The surface of ORF066 covered by this nanobody had two parts. One was a helical face, where leucine, tyrosine and tryptophan side chains lay among charged residues. The other was a neighboring β-strand with backbone groups available for hydrogen bonding.

Target sequence: MTPEQTNALTLIYYYLRQEAADDYETYEHATIKKDGNVEMIEISREQHLEEAMKWAVQEIEKQFKLVPEPNKPTIERN

Starting nanobody: QVQLVESGGGLVQPGGSLRLSCAASGFTPGIVSMAWFRQAPGKEREGVSWLDSIDGTTTYVDSVKDRFTISRHNANNTVYLQMNMLKPEDTAIYYCAAGGFYGSSGGLFALSYWGQGTQVTVSS

Predicted complex (target, then binder):
């Protein structure tokens, strides 16, 4: 692994570890519109963790240049 | 717990420059994003710039693009906002924020930590 990949994995690991230990019921997210205005939205822990997991997967894929496994063809059901 | 302290604000003439600093104390390795926001009198808070701590990608709102530069000094966990060619419209309280991920939906930040703000005034 490159030092950059190691640092990225380290940051992702500590962030997810912190989120798994967290016990808040709701979280605030900031949405920045094109004009720069900020809208604060409150989301559930379930939605927050879903977004965190999507982010972590995407960051791992980007840092290691992974390609998601393609969908199986329909004939495999047969 | 992470605490953020902004500094470097002040009074400056149009066309001048300022450098804001945001020092993080109680640092946790889990901070993966840092950002600057601002709020002018009588206006809504707006985003200014943000930094992805994993890959170093920087983003700016259009109104400050090419005038402001966000950067990070890894050794002391400090984020900077270099503000050049300042205009009266840049007058605001500037806030540092830090937190987790930048959401896949674009523009969505899980920002858990906020500073108290530092005043920037651009006036002749």
């Amino acid at each position: 692994m490159t030092p950059e990949q190691t640092n990225a994995l380290t940051l992702i690991y500590y962030y997810l570890r912190q989120e798994a230990a967290d016990d808040y019921e709701t979280y605030e997210h900031a949405t920045i519109k094109k004009d720069g205005n900020v809208e604060m939205i409150e989301i559930s822990r379930e939605q927050h963790l879903e977004e965190a997991m999507k982010w972590a997967v995407q960051e791992i894929e980007k840092q290691f240049k992974l390609v998601p496994e393609p969908n199986k063809p329909t004939i495999e059901r047969n | 717990q992470v605490q953020l302290v902004e500094s470097g604000g002040g009074l400056v003439q149009p066309g001048g420059s300022l450098r804001l600093s945001c020092a993080a104390s109680g640092f946790t390795p889990g901070i993966v994003s840092m950002a600057w926001f601002r709020q002018a009198p009588g206006k809504e808070r707006e985003g200014v710039s943000w930094l992805d701590s994993i890959d170093g990608t920087t983003t700016y709102v259009d109104s400050v693009k090419d005038r402001f530069t966000i950067s990070r000094h890894n050794a002391n966990n400090t984020v900077y906002l270099q503000m050049n060619m300042l205009k009266p419209e840049d007058t605001a309280i500037y806030y540092c924020a830090a937190g987790g991920f930048y959401g896949s939906s674009g523009g969505l930040f899980a920002l858990s930590y906020w500073g108290q703000g530092t005043q920037v005034t651009v006036s002749s």

Numbering runs sequentially along each chain, not by an antibody scheme. All structures and binding effects were computed rather than measured, and may be mistaken. Each mutant was built on and compared with the reference, the best design up to that point.

## Mutant 1

The predicted verdict on P29D/I54R was impaired binding. In the reference, CDR1 Pro29 rested on target Tyr14, and CDR2 Ile54 lay against target Ala8, Leu11, Trp55, Glu59 and Gln63. The mutant had no reliable pose, perhaps because both replacements brought charge to largely nonpolar contacts.

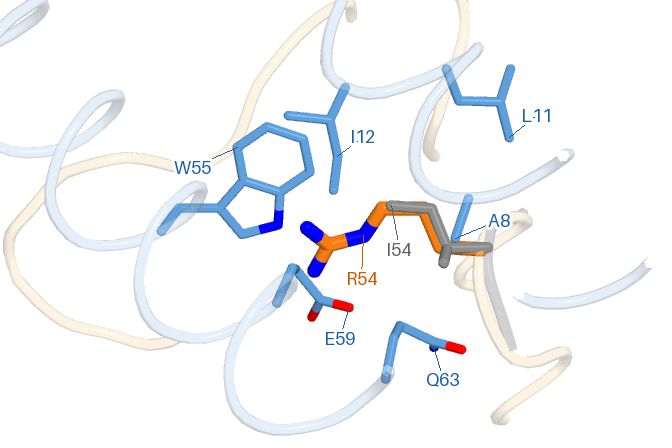
I54R laid onto the earlier pose, with the old side chain gray, the new one orange, and target residues including Leu11, Trp55 and Glu59 blue. Dashes in these pictures mark polar contacts in a single prediction; the discussion ignores those that don't recur across predictions.

## Mutant 2

G107N/L111P was modelled as about equivalent to the reference. In CDR3, Asn107 packed against target Ile32 and formed a backbone hydrogen bond with it, where glycine had only grazed the strand. Position 111 stayed peripheral. Binder Ser104 gained a hydrogen bond to target Glu51, but Ile54 left target Leu11, possibly offsetting the gains.

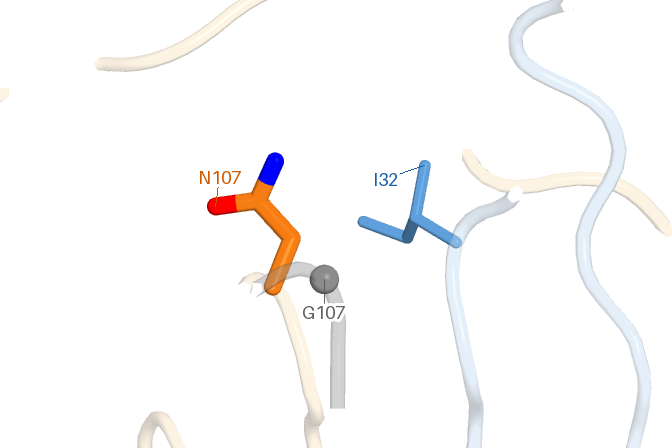
G107N beside target Ile32.

## Mutant 3

P29V/F101M was judged likely to harm binding. CDR3 Phe101 had nestled among target Tyr15, His29, His48, Glu51, Ala52 and Trp55. No dependable pose emerged. Flexible methionine may have suited that aromatic-lined site poorly, though Pro29 was lost too.

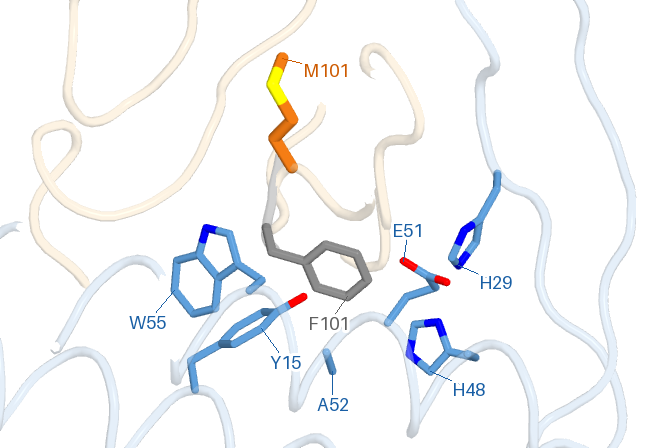
F101M among target Tyr15, His29, His48 and Trp55.

## Mutant 4

G100R/Y102P kept predicted affinity near baseline. Where glycine had skimmed target Tyr15, Arg100 hydrogen-bonded to it and packed against it, Glu51, Ala52 and Trp55. Pro102, like tyrosine, only brushed Trp55. Binder Phe101 lost target Tyr15, His48 and Glu51, so arginine seemed to trade contacts with its neighbor.

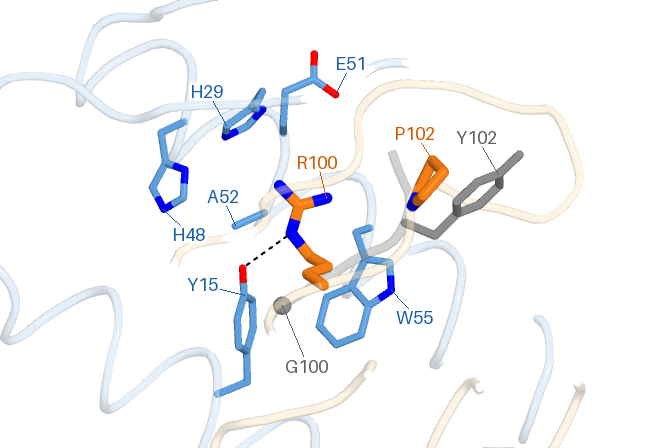
G100R/Y102P near target Tyr15, Glu51 and Trp55.

## Mutant 5

For G30P/F101W, the computed verdict was a poorer binder. Gly30 had lain lightly against target Leu11, Tyr14 and Tyr15, and the mutant could not be placed with confidence. Proline may have strained CDR1, or tryptophan may have overfilled the site of Phe101.

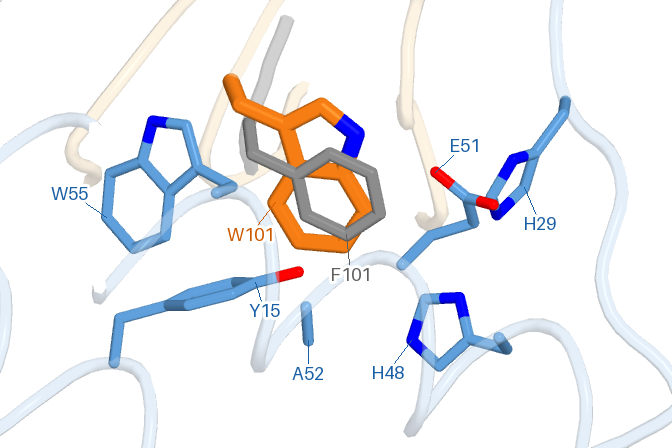
F101W among target Tyr15, His29, His48 and Trp55.

## Mutant 6

Against the reference, S104D/F109Y was predicted to be comparable. Asp104 gave up serine's faint contact with target Gln58. Tyr109 kept the backbone hydrogen bond to target Ala30 but not phenylalanine's packing on Ile32, and binder Phe101 left target His48. These contacts appeared dispensable.

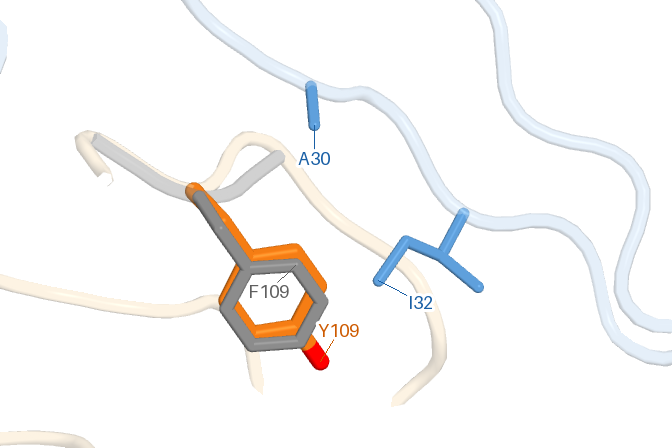
F109Y beside target Ala30 and Ile32.

## Mutant 7

L108F/F109M was expected to be neutral for binding. Phe108 retained leucine's contact with target His29 and added Thr31. Met109 preserved both the Ala30 backbone bond and the Ile32 packing, suggesting that this position did not need a ring.

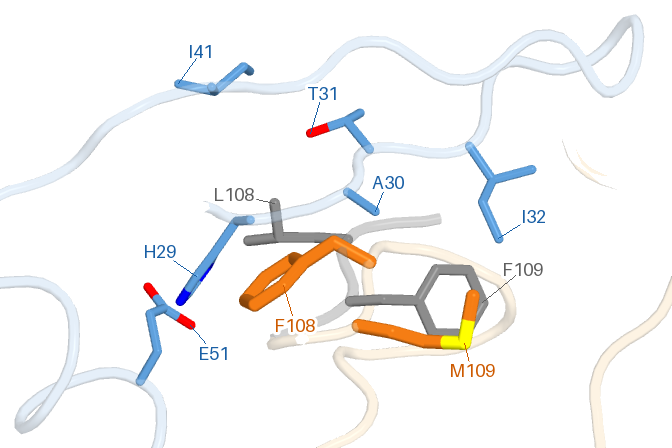
L108F/F109M along target His29, Ala30, Thr31 and Ile32.

## Mutant 8

P29V/L108A lowered predicted affinity, and its pose was uncertain. Alanine was probably too short to cover target His29 as Leu108 had. However, P29V had also been in mutant 3, so disturbing the proline on target Tyr14 was another plausible cause.

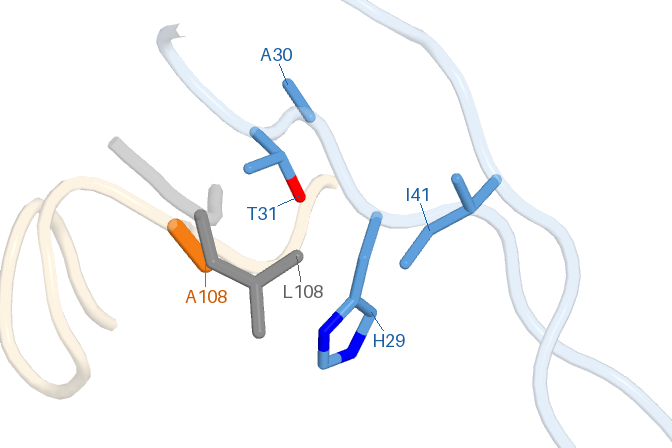
L108A near target His29 and Thr31.

## Mutant 9

The modelled verdict on V32S/D55L was weakened binding, with no trustworthy pose. CDR1 Val32 had packed against target Leu11 and Trp55, and CDR2 Asp55 had formed a salt bridge with target Lys62. Serine offered less nonpolar surface and leucine no charge, and either could have mattered.

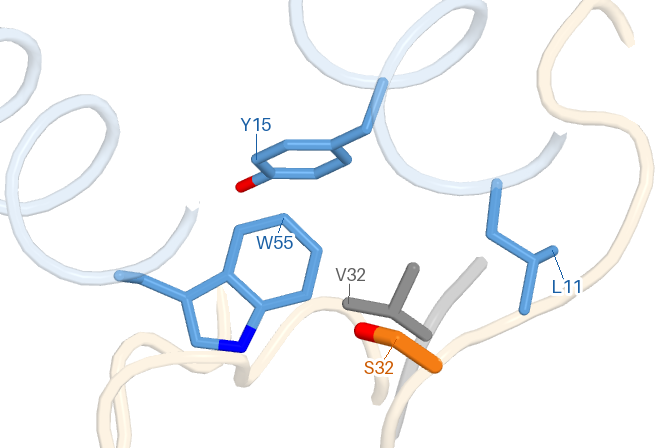
V32S facing target Leu11, Tyr15 and Trp55.

## Mutant 10

T28I/I54P was computed to bind more weakly than the reference and found no convincing placement. Thr28 had made no lasting target contact, which cast suspicion on position 54. Proline there would shorten the reach toward target Leu11 and Trp55 and constrain CDR2.

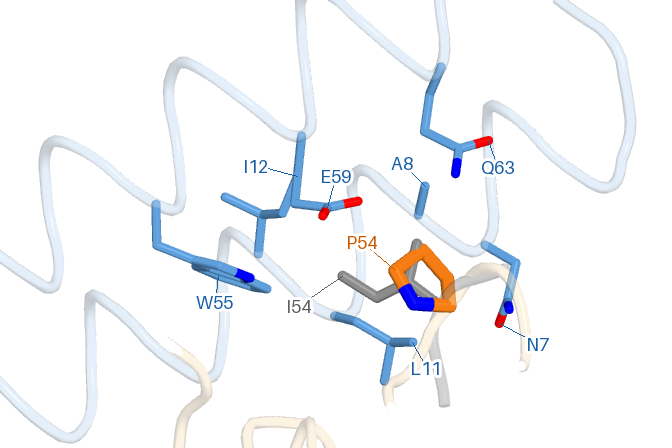
I54P near target Ala8, Leu11, Trp55 and Glu59.

## Mutant 11

P29Y/F109L was predicted to have little effect on binding. Tyr29 kept proline's contact with target Tyr14, reached Thr10 and Leu11, and hydrogen-bonded to Asn7. Leu109 held the backbone bond to target Ala30 without packing on Ile32, while binder Ile54 lost target Leu11. An aromatic ring thus seemed an acceptable substitute for Pro29.

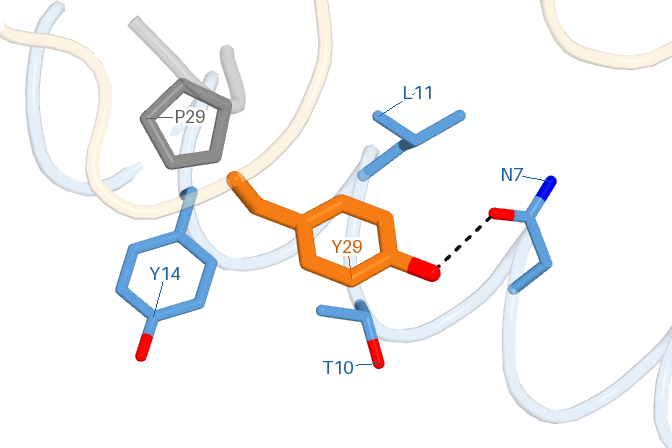
P29Y against target Asn7, Thr10, Leu11 and Tyr14.

## Mutant 12

G107S/F109M left computed affinity about level with the reference. Ser107 turned glycine's glancing contact into a backbone hydrogen bond with target Ile32, and Met109 reproduced phenylalanine's contacts. As in mutant 2, the extra strand bond brought no evident benefit.

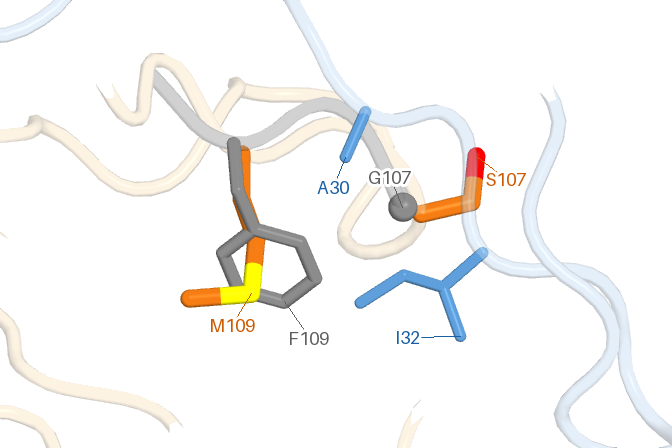
G107S/F109M beside target Ala30 and Ile32.

## Mutant 13

The predicted verdict on Y102L/G106P was improved binding, and it became the reference. Leu102 only brushed target Trp55, as tyrosine had, and neither glycine nor proline at 106 held a steady contact. The contacts did not explain the gain, though proline may have stiffened CDR3 in a useful shape.

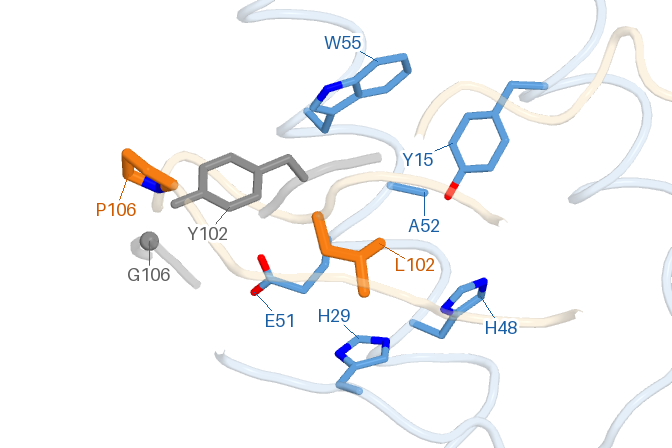
Y102L/G106P, with the old binder laid onto the new pose, near target His29, Glu51 and Trp55.

## Mutant 14

Relative to the new reference, G30E/D55Q was predicted to be weaker, and its pose was unresolved. Gly30 had sat close to target Tyr14, Tyr15 and Gln18, where glutamate might not fit. Glutamine removed Asp55's like-charge approach to target Glu59, but also the charge that paired with Lys62.

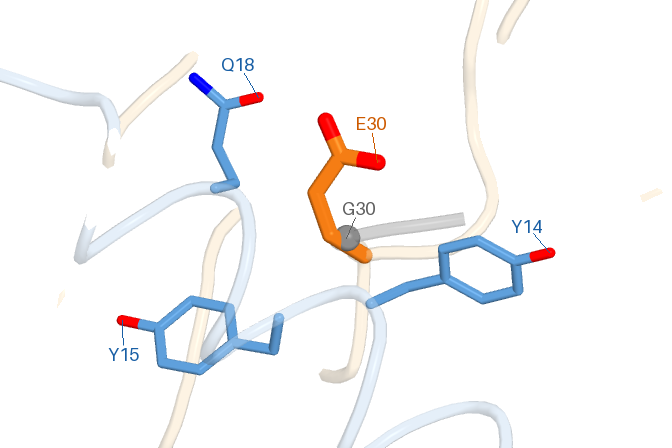
G30E near target Tyr14, Tyr15 and Gln18.

## Mutant 15

D52Y/L108F was predicted to benefit binding greatly, and both replacements were carried forward. CDR2 Asp52 had sat near the like charge of target Glu59. Tyr52 instead packed on Glu59 and hydrogen-bonded to it and to Trp55, while Phe108 lay on target His29 as leucine had.

Binder Ser53 and Ile54 gained backbone hydrogen bonds to target Asn7, and Asp55 drew away from Glu59. Packing of Val32 on target Leu11 and of Ile54 on Glu59 was lost. Relief of repulsion and the tyrosine's bonds seemed the likeliest explanation, since L108F had been in the neutral mutant 7, but D52Y was never tested alone.

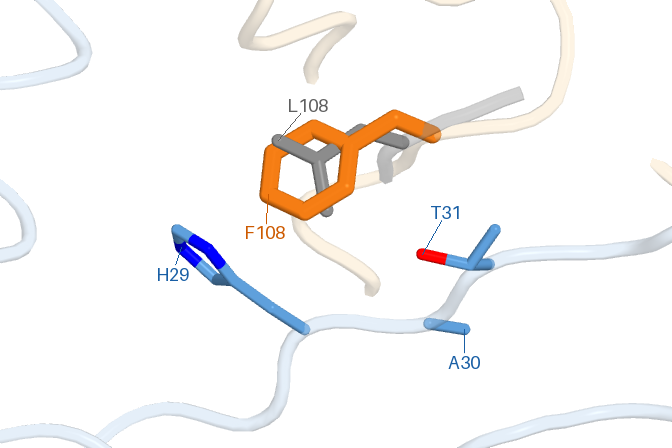
L108F beside target His29, Ala30 and Thr31.

## Mutant 16

P29G/V32L reduced modelled affinity below that of the reference. Gly29 barely reached target Tyr14, where proline had packed. Leu32 added target Leu11 to valine's Tyr15 and Trp55 contacts. Binder Ile54 exchanged Trp55 for Glu59, and both CDR2 bonds to target Asn7 disappeared, although Phe101 gained target His29 and His48. The larger leucine may have nudged CDR2 aside.

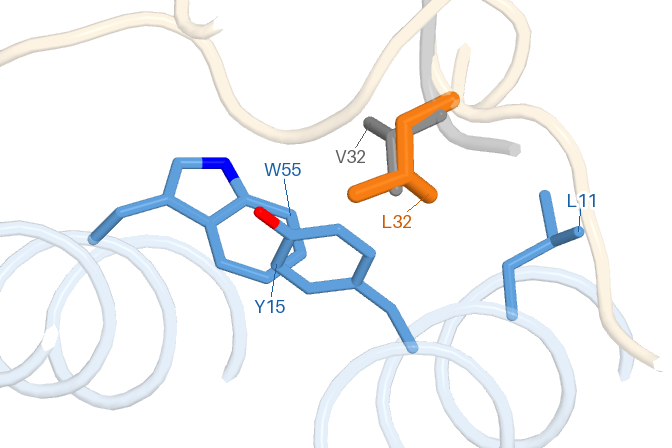
V32L against target Leu11, Tyr15 and Trp55.

## Mutant 17

For M34T/F109L, the computed verdict was a better binder, and it became the reference. Binder position 34 had no steady target contact before or after, and Leu109 kept phenylalanine's backbone bond to target Ala30. Ile54 regained target Glu59, while Phe108 left target His29. These small shifts offered no clear explanation, though threonine might have adjusted the support beneath the loops.

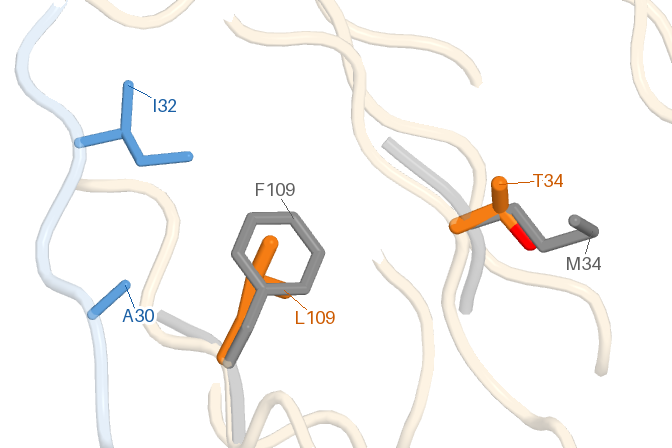
M34T/F109L, with target Ala30 and Ile32.

## Mutant 18

P29G/S53L was modelled as weaker than that reference. Glycine again gave up proline's packing on target Tyr14, and Leu53, like serine, only grazed target Asn7 and Leu11. Binder Val32 and Phe108 recovered target Leu11 and His29, respectively. Farther off, framework Val61 left target Lys34 and CDR3 Tyr113 lost its hydrogen bond to target Gln18, suggesting a shifted pose.

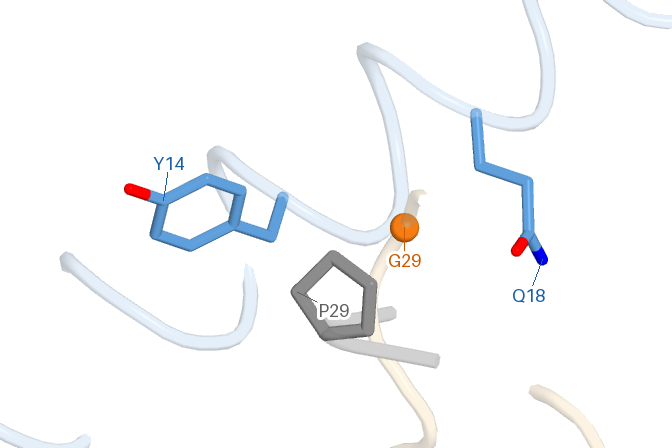
P29G, with the old binder laid onto the new pose, near target Tyr14 and Gln18.

## Mutant 19

V32L/S53L was expected to be detrimental to binding. Leu32 again added target Leu11, Leu53 made only faint contact, and Phe108 returned to target His29. The Val61 and Tyr113 contacts vanished as in mutant 18, pointing tentatively to the shared S53L.

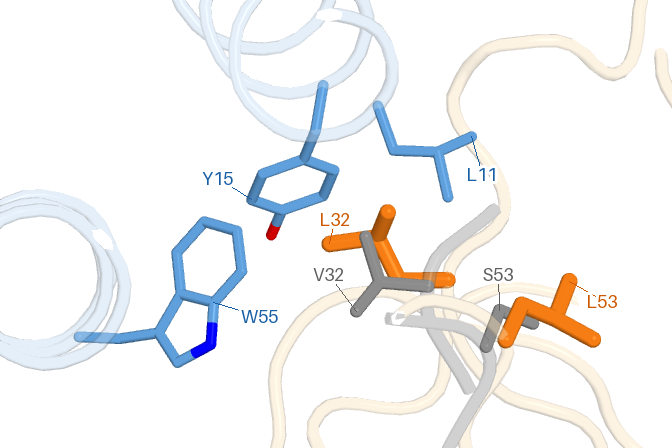
V32L/S53L near target Leu11, Tyr15 and Trp55.

## The final design and the target's preferences

The best design was mutant 17, carrying M34T/D52Y/Y102L/G106P/L108F/F109L. It was predicted to bind far better than the starting nanobody, with a confidently modelled interface.

Final sequence: QVQLVESGGGLVQPGGSLRLSCAASGFTPGIVSTAWFRQAPGKEREGVSWLYSIDGTTTYVDSVKDRFTISRHNANNTVYLQMNMLKPEDTAIYYCAAGGFLGSSPGFLALSYWGQGTQVTVSS

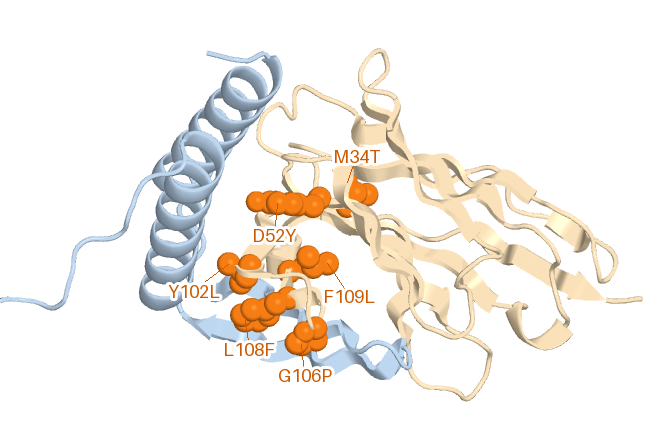
The final complex, with the target pale blue, the binder pale orange and side chains differing from the start as orange spheres.

On the helical face, the predictions favored compact nonpolar side chains: binder Pro29 on target Tyr14, Val32 on Tyr15 and Trp55, and Ile54 on Ala8, Leu11 and Trp55. The largest predicted gain came with a neutral, hydrogen-bonding tyrosine at binder position 52, facing target Trp55 and Glu59. Asp55 supplied an acidic partner for target Lys62.

Along the strand, the models favored backbone pairing, with binder Gly107, Leu109 and Leu111 bonded to target Ile32, Ala30 and Glu28. Position 109 accepted several bulky side chains, and framework Phe37 and Trp50 covered target Ile32. In the final model, binder Leu102 packed on target His29 and Glu51, and Pro106 on Thr31, while Phe101 was no longer among the main contacts.

The predictions argued against an acid at binder position 52, removing the charge at 55, resizing Val32, enlarging Gly30 or Ser53, and putting arginine or proline at 54. Methionine and tryptophan at 101 also fared poorly, and only tyrosine substituted for Pro29 without predicted loss. Because every replacement came paired with another, these preferences remained inferences.